# Mutations in a minibinder for a Sphingomonas UrcA family protein

The target was a UrcA family protein from Sphingomonas.

Target sequence: MILLALAIQAVTPAPAPESDIVVIGRKLDAWRSKLTSEKGRVTCVTKVSTGDAEIDAIGCTVMTECFPKSRSAFEATTAKGLSRGERKRLMTVAEQAMLACVMPRRDELVGDLVARRRAVEGRGA

Starting binder sequence: SVTPEEIEEAKELLKDPDFAQFMLLMMRGFTGAPPEEEGEVTDEEKAEILDFMIAMLELMKSQ

The two are predicted to dock like this:
Amino acid sequence: MILLALAIQAVTPAPAPESDIVVIGRKLDAWRSKLTSEKGRVTCVTKVSTGDAEIDAIGCTVMTECFPKSRSAFEATTAKGLSRGERKRLMTVAEQAMLACVMPRRDELVGDLVARRRAVEGRGA
Amino acid sequence: SVTPEEIEEAKELLKDPDFAQFMLLMMRGFTGAPPEEEGEVTDEEKAEILDFMIAMLELMKSQ
């Protein structure tokens, strides 16, 4: 009796693994970069690696693509003669400009990486 | 071409905790820890921020 029930169903399902997108997102939360200027170009170097070179590359790709688009808003936050309130307002503007580029681009690159890895690691591999 | 005055001005901005936290968010591209969960920005983090500010000042002057 009991043996037939075990053959039909798992008694206790294994905990569902976190999605690959969630795992990669958490690794990116620990990633740290250094942006430098060299000969008039913005360069990105990974300072604290996720341990995964492809995830680190996503971080640097997003930074090098998105920082130039928000650069003028960022520079405005450093101007002389700003009151504390005006600087705070400009910081919010710069954060929103950066976020508007970073979030969709990060989501796209993470999704691409997950798809490539599933094609390699999936049941057809 | 970044002057000592510009460096000292950058250091003054970093004394404002709100500005230091903002700089961490910009440098990390919103992929790091949220600012609200962090304690004070550390001296090591401020040194990293200062390096970033100097790099951006160099870029501004070269453009």

All structures and binding effects described here were predicted by computation, not measured.

## Design 1

The starting binder, the initial reference, received Glu9 to Trp, Met27 to Tyr and Phe52 to Ile. Glu9 had formed a salt bridge with target Lys80, Met27's backbone had hydrogen-bonded to target Ser33, and Phe52 had touched target Leu35, Phe67 and Phe74.

Predicted affinity was essentially unchanged, and the reference stayed. Trp9 met target Thr78, Tyr27 reached target Phe67, Ser70 and Met98, and Ile52 kept only Phe67. Gains and losses may have cancelled.

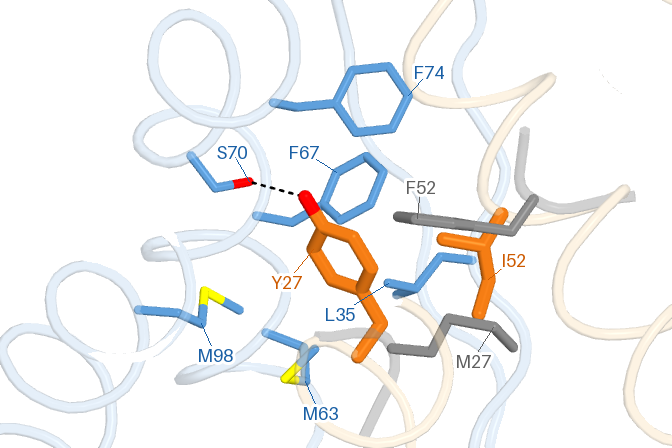
Met27 to Tyr and Phe52 to Ile near target Phe67, Ser70 and Met98, with old side chains gray, new ones orange and target residues blue. Here and below, any dashes link polar atoms that lie close in one sampled model; the description keeps to bonds found in a majority of the models.

## Design 2

The mutations were Pro34 to Ala, Ala55 to Gly and Leu59 to Asp. Loop residue Pro34 had lacked stable contacts. In helix 3, Ala55 had grazed target Leu35 and Ser37, while Leu59 had rested against target Ser37, Gly40 and Arg71.

The design ranked level with the reference and was set aside. Asp59 hydrogen-bonded to target Ser37 and the Lys39–Gly40 backbone and paired with Arg71, perhaps only repaying the cost of desolvating its charge.

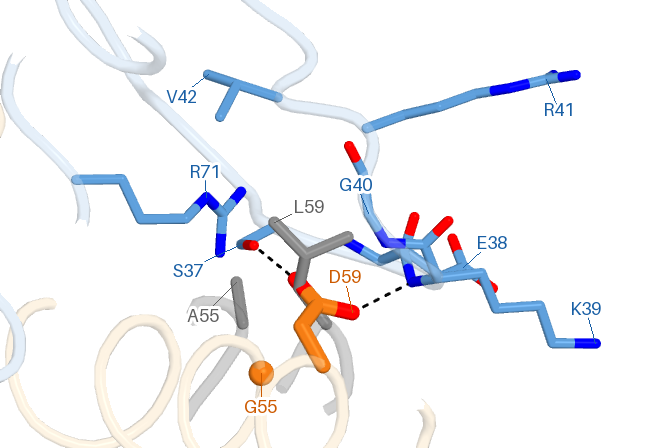
Leu59 to Asp and Ala55 to Gly beside target Ser37, Lys39, Gly40 and Arg71.

## Design 3

Thr31 to Ser and Pro35 to Glu, both in the loop, accompanied Leu59 to Ile. Thr31 had brushed target Leu28, Asp29, Trp31 and Arg106, Pro35 had lacked a stable partner, and Leu59 had touched target Ser37, Gly40 and Arg71.

The predicted effect was neutral, so the reference stood. Ser31 hydrogen-bonded to the target backbone at Leu28 and Trp31, and Ile59 met target Ser37 and Val42, without evident benefit.

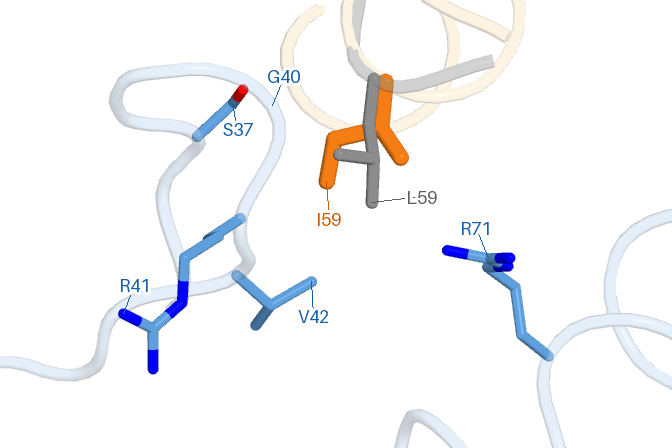
Leu59 to Ile near target Ser37, Val42 and Arg71.

## Design 4

This design combined Phe19 to Ile, Phe22 to His and Gly29 to Phe. In helix 2, Phe19 had contacted target Thr77, Arg87 and Met91, and Phe22 target Phe74, Thr77, Met91, Ala94 and Glu95. Gly29 had skimmed target Met63, Met98 and Val102.

Predicted affinity fell sharply, and the design was discarded. The pose shifted, both helix positions lost target Thr77, and His22 retained only Met91 and a hydrogen bond to Glu95. Reduced hydrophobic burial probably contributed.

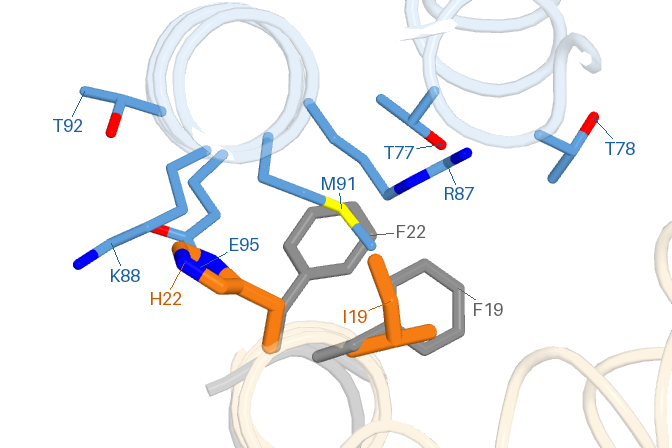
Phe22 to His and Phe19 to Ile near target Thr77, Arg87, Met91 and Glu95.

## Design 5

Asp18 to Glu joined Phe19 to Gln and Phe22 to His. Asp18 had paired with target Lys88, and both phenylalanines had covered target Thr77 and Met91.

The design ranked worse and was dropped. Glu18 preserved the salt bridge, but Gln19 touched only target Arg87, and His22 again left target Phe74. Polar side chains seemed poorly suited to this largely nonpolar patch.

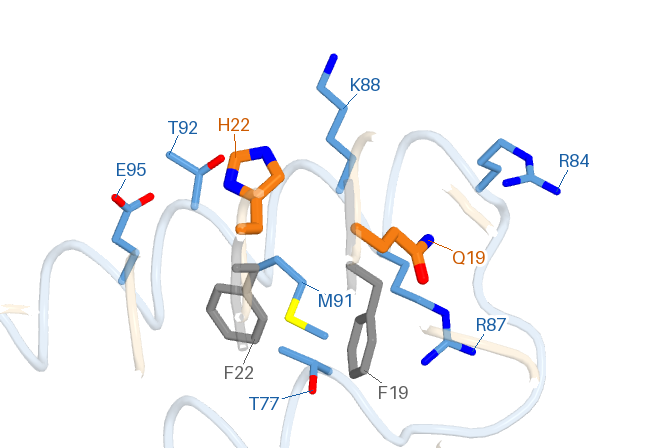
Phe22 to His and Phe19 to Gln facing target Arg87, Met91 and Glu95.

## Design 6

The loop received Arg28 to Lys and Phe30 to Lys. Arg28 had sat near the like-charged target Arg32, and Phe30 against target Glu95, Met98 and Leu99.

The predicted effect was negative, leaving the reference in place. Lys28 remained positive near target Arg32, while Lys30 made no stable contact, so lost hydrophobic packing was the likelier cause.

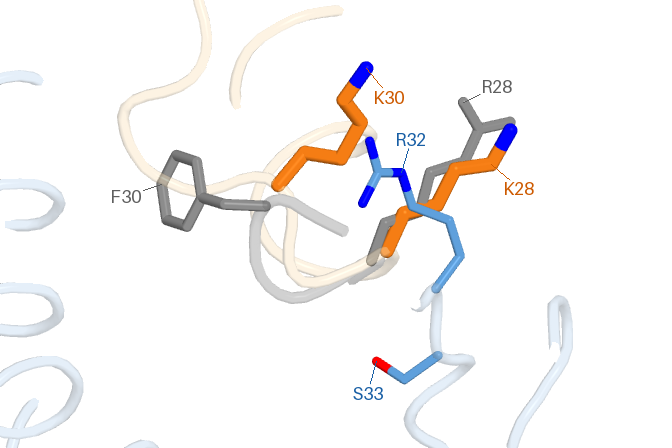
Phe30 to Lys and Arg28 to Lys near target Arg32 and Ser33, with the old binder superimposed on the new pose.

## Design 7

Arg28 to Ser, Phe30 to Leu and Leu59 to Asp were introduced together. Arg28 had neighboured target Arg32, Phe30 had touched target Glu95, Met98 and Leu99, and Leu59 target Ser37, Gly40 and Arg71.

Predicted affinity rose, and this became the reference. Ser28 formed a backbone hydrogen bond with target Ser33, and Leu30 settled among target Leu28, Trp31, Gly59, Val62, Met63 and Val102. Asp59 bonded much as in the neutral design 2. Relieved repulsion and a better hydrophobic fit in the loop were thus plausible causes, though neither was isolated.

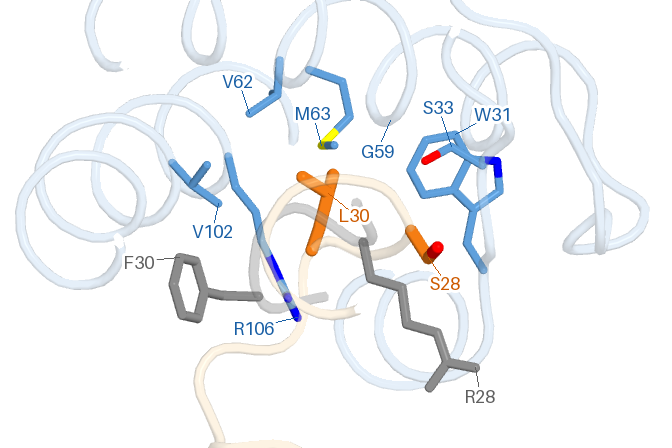
Phe30 to Leu and Arg28 to Ser near target Trp31, Ser33, Met63 and Val102.

## Design 8

Phe22 to Lys was paired with Glu48 to Trp. Phe22 had contacted target Phe74, Thr77, Met91 and Ala94, and Glu48, in helix 3, had formed a salt bridge with target Lys47.

The design ranked far worse and was rejected. Lys22 bonded to target Thr92 and Glu95, and Trp48 to the target Ser33 backbone, but the pose moved and binder residues 27 and 28 lost their bonds to Ser33. The new polar contacts apparently could not replace the aromatic packing and original bonds.

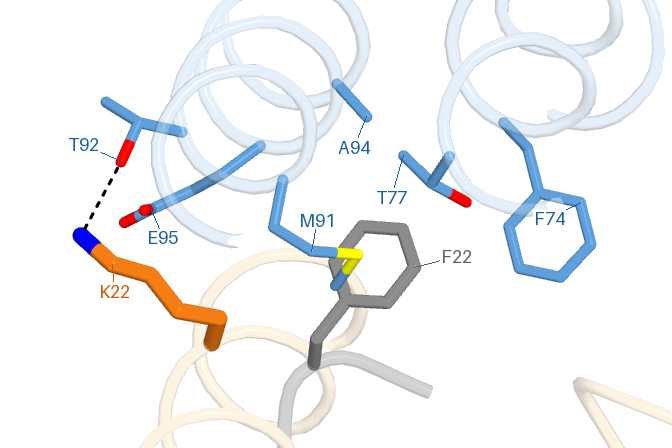
Phe22 to Lys among target Phe74, Met91, Thr92 and Glu95.

## Design 9

Helix 3 received Glu48 to Ala, Phe52 to His and Met53 to Tyr. Glu48 had paired with target Lys47, Phe52 had touched target Leu35, Thr36 and Phe67, and Met53 had grazed target Thr78.

The predicted effect was strongly negative, so none was retained. His52 kept those neighbours and hydrogen-bonded to target Ser37, while Tyr53 reached target Phe74 and Thr78. The lost salt bridge and a polar ring against hydrophobic residues may have contributed, but the contacts did not explain so large a drop.

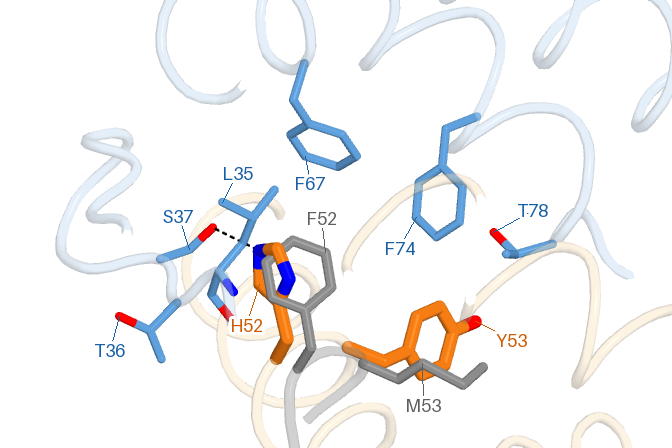
Phe52 to His and Met53 to Tyr near target Leu35, Ser37, Phe67 and Phe74.

## Design 10

The mutations were Phe22 to Tyr and Leu30 to Val. Phe22 had covered target Phe74, Thr77, Met91 and Ala94, and Leu30 had occupied the pocket around target Trp31 and Met63.

Predicted affinity held steady, as did the reference. Tyr22 kept most of the packing and hydrogen-bonded to target Thr77, while Val30 still touched target Leu28, Trp31 and Met63. Both mutations preserved side-chain character, which probably explained the tolerance.

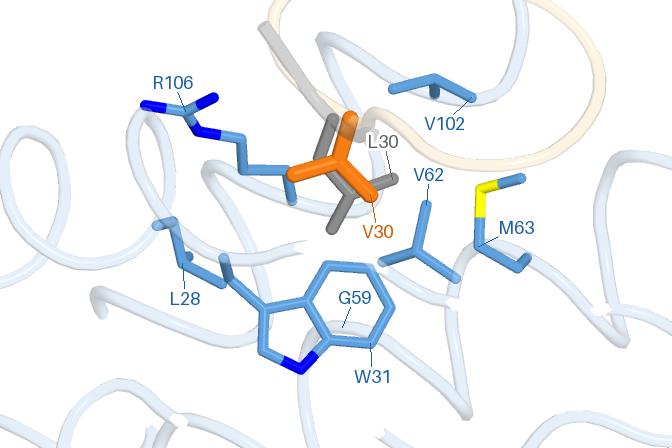
Leu30 to Val near target Leu28, Trp31 and Met63.

## Design 11

Leu30 to Tyr came with Phe52 to Gln and Asp59 to Gln. Leu30 had filled the target Trp31 pocket, Phe52 had contacted target Leu35, Thr36 and Phe67, and Asp59 had bonded to target Ser37, Lys39, Gly40 and Arg71.

The design ranked worse and was not kept. Tyr30 only brushed target Trp31 and Arg32, Gln52 touched only target Lys34, and Gln59 lost the salt bridge. Vacating two hydrophobic sites was the probable cost.

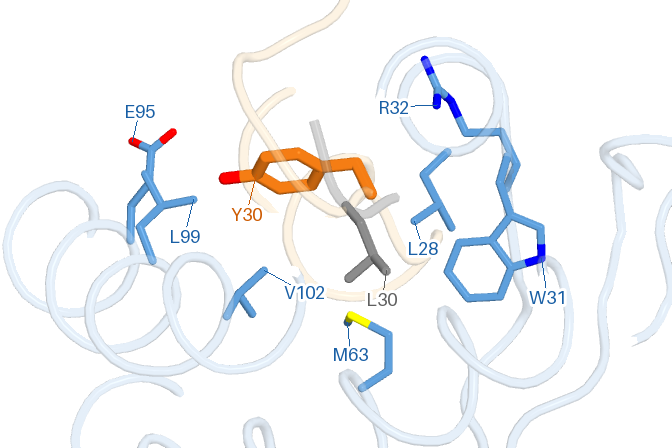
Leu30 to Tyr near target Trp31, Arg32 and Met63.

## Design 12

This design carried Met27 to Asn, Leu30 to His and Ala55 to Leu. Met27's backbone had bonded to target Ser33, Leu30 had lain between target Trp31 and Val102, and Ala55 against target Ser37.

Predicted affinity fell, and the reference remained. Asn27 added a hydrogen bond to the target Leu35 backbone, but His30 met only target Leu99, and Leu55 made merely glancing contact. Leaving the pocket again seemed unfavorable.

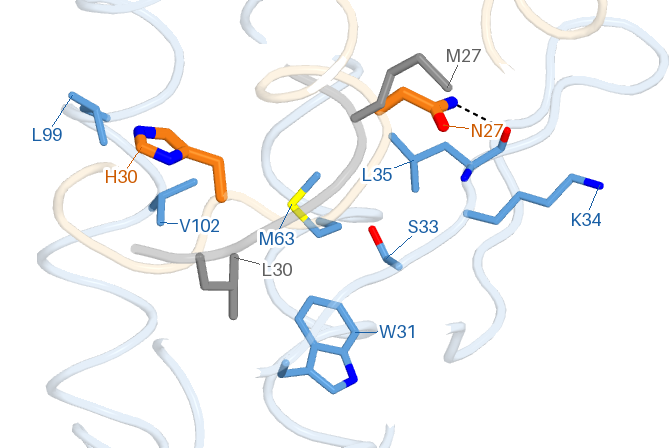
Leu30 to His and Met27 to Asn near target Trp31, Ser33, Leu35 and Leu99.

## Design 13

Phe22 to His, Gly32 to Asp and Glu48 to Ser were combined. Phe22 had touched target Phe74, Thr77, Met91 and Ala94, Gly32 had lacked stable contacts, and Glu48 had paired with target Lys47.

The predicted effect was negative, and the design was abandoned. His22 again lost target Phe74, Asp32 lay against the nonpolar target Leu99 and Met103, and Ser48 reduced the salt bridge to a hydrogen bond. Any of these could have been responsible.

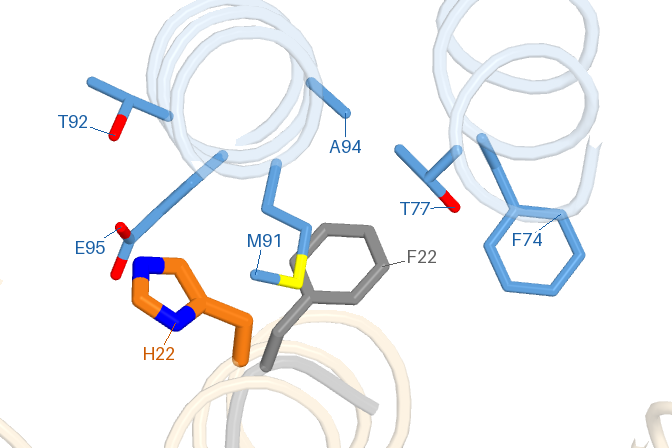
Phe22 to His near target Phe74, Met91 and Glu95.

## Design 14

The binder received Phe22 to Tyr, Phe52 to Met and Asp59 to Trp. Phe22 had covered the target Phe74–Met91 patch, Phe52 had touched target Leu35, Thr36 and Phe67, and Asp59 had bonded to the target Lys39–Gly40 loop and Arg71.

The design ranked about equally and did not replace the reference. In a shifted pose, Tyr22 held its patch, Met52 kept only target Leu35, and Trp59 spread across target Ser37, Arg41, Val42, Phe67, Pro68 and Arg71. This broader packing may have offset the losses.

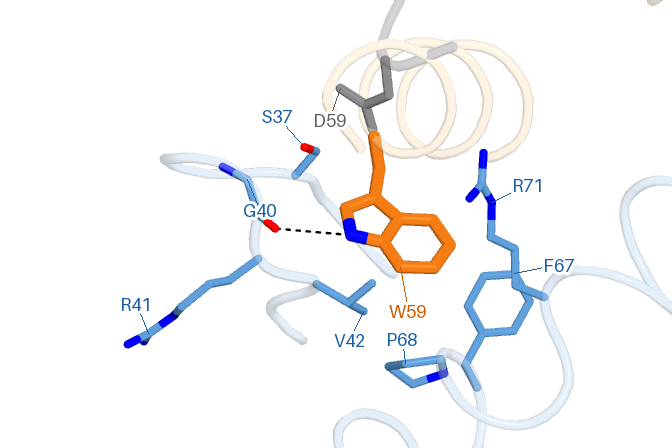
Asp59 to Trp against target Val42, Phe67, Pro68 and Arg71.

## Design 15

Asp59 to Tyr and Met60 to Lys altered the end of helix 3. Asp59 had bonded to target Ser37, Lys39, Gly40 and Arg71, and Met60 had rested against target Glu75.

The predicted effect was positive, making this the new reference. Tyr59 lay against target Lys39 and Gly40 without the former polar bonds, and Lys60 only grazed target Glu75. Long-range attraction to Glu75 or easier desolvation at position 59 might have helped, but the contacts offered no clear explanation.

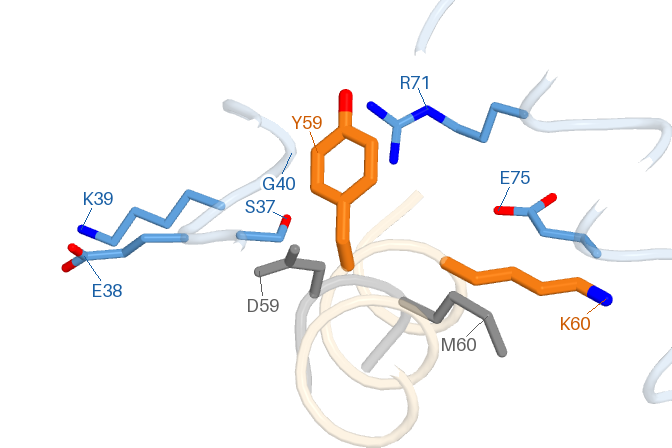
Asp59 to Tyr and Met60 to Lys near target Lys39, Gly40, Arg71 and Glu75.

## Design 16

The mutations were Phe19 to Tyr, Thr31 to Ser and Pro35 to Phe. Phe19 had contacted target Thr77, Thr78, Arg87 and Met91, while Thr31 and Pro35 had skimmed target Leu99 and Arg32, respectively.

Predicted affinity did not appreciably change, and the reference was retained. Tyr19 kept most contacts and hydrogen-bonded to target Thr77, suggesting that either ring suited this site. Ser31 met target Asp29, and Phe35 target Arg32.

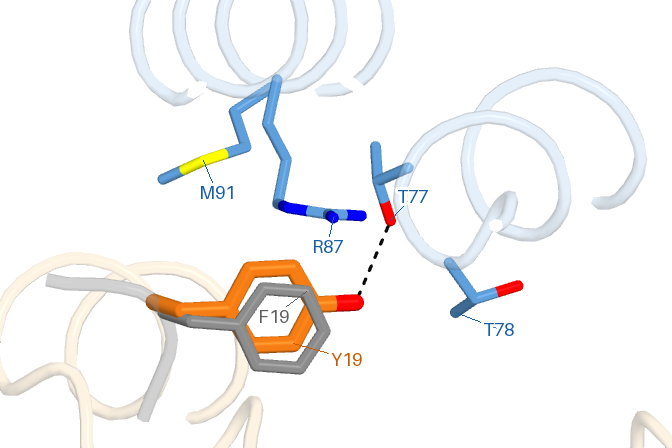
Phe19 to Tyr among target Thr77, Thr78, Arg87 and Met91.

## Design 17

Pro35 to Phe was paired with Asp51 to Glu. Pro35 had brushed target Arg32, and Asp51 had lacked a stable partner.

The ranking was similar, so neither was adopted. Phe35 lay against target Arg32 and Glu51 remained free, suggesting that both positions were peripheral.

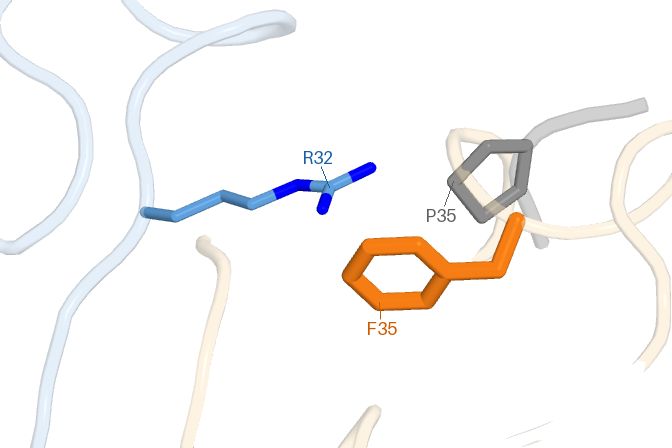
Pro35 to Phe beside target Arg32.

## Final design and target preferences

Design 15 was best overall and ranked better than the start, differing by Arg28 to Ser, Phe30 to Leu, Leu59 to Tyr and Met60 to Lys.

Final binder sequence: SVTPEEIEEAKELLKDPDFAQFMLLMMSGLTGAPPEEEGEVTDEEKAEILDFMIAMLEYKKSQ

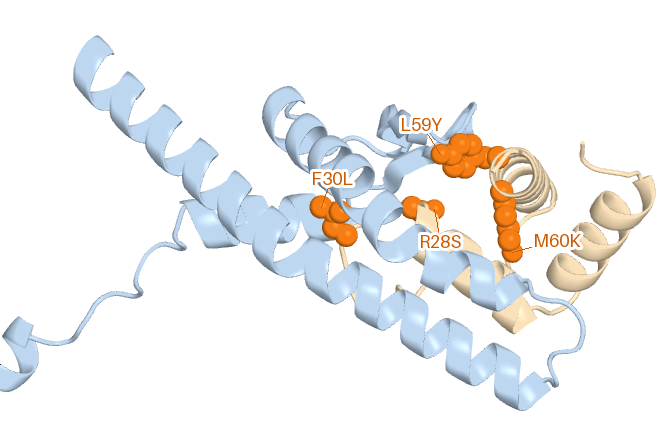
The final complex, with the target pale blue, the binder pale orange and side chains differing from the start as orange spheres.

Because mutations were always combined, preferences at individual positions were inferred. The predictions favored Phe or Tyr at binder positions 19 and 22, against the target surface around Phe74, Thr77 and Met91. They favored a compact aliphatic residue at 30, in the target Trp31 pocket, and a hydrophobic one at 52, near target Leu35 and Phe67. The best design also had a small neutral residue at 28, beside target Arg32, and Tyr59 with Lys60, although position 59 tolerated varied chemistry.

The predictions disfavored His or Lys at binder position 22, Lys, His or Tyr at 30, and His or Gln at 52. Every design that removed binder Glu48, the partner of target Lys47, also ranked worse. New hydrogen bonds generally did not rescue predicted affinity once hydrophobic packing at the main anchors was lost.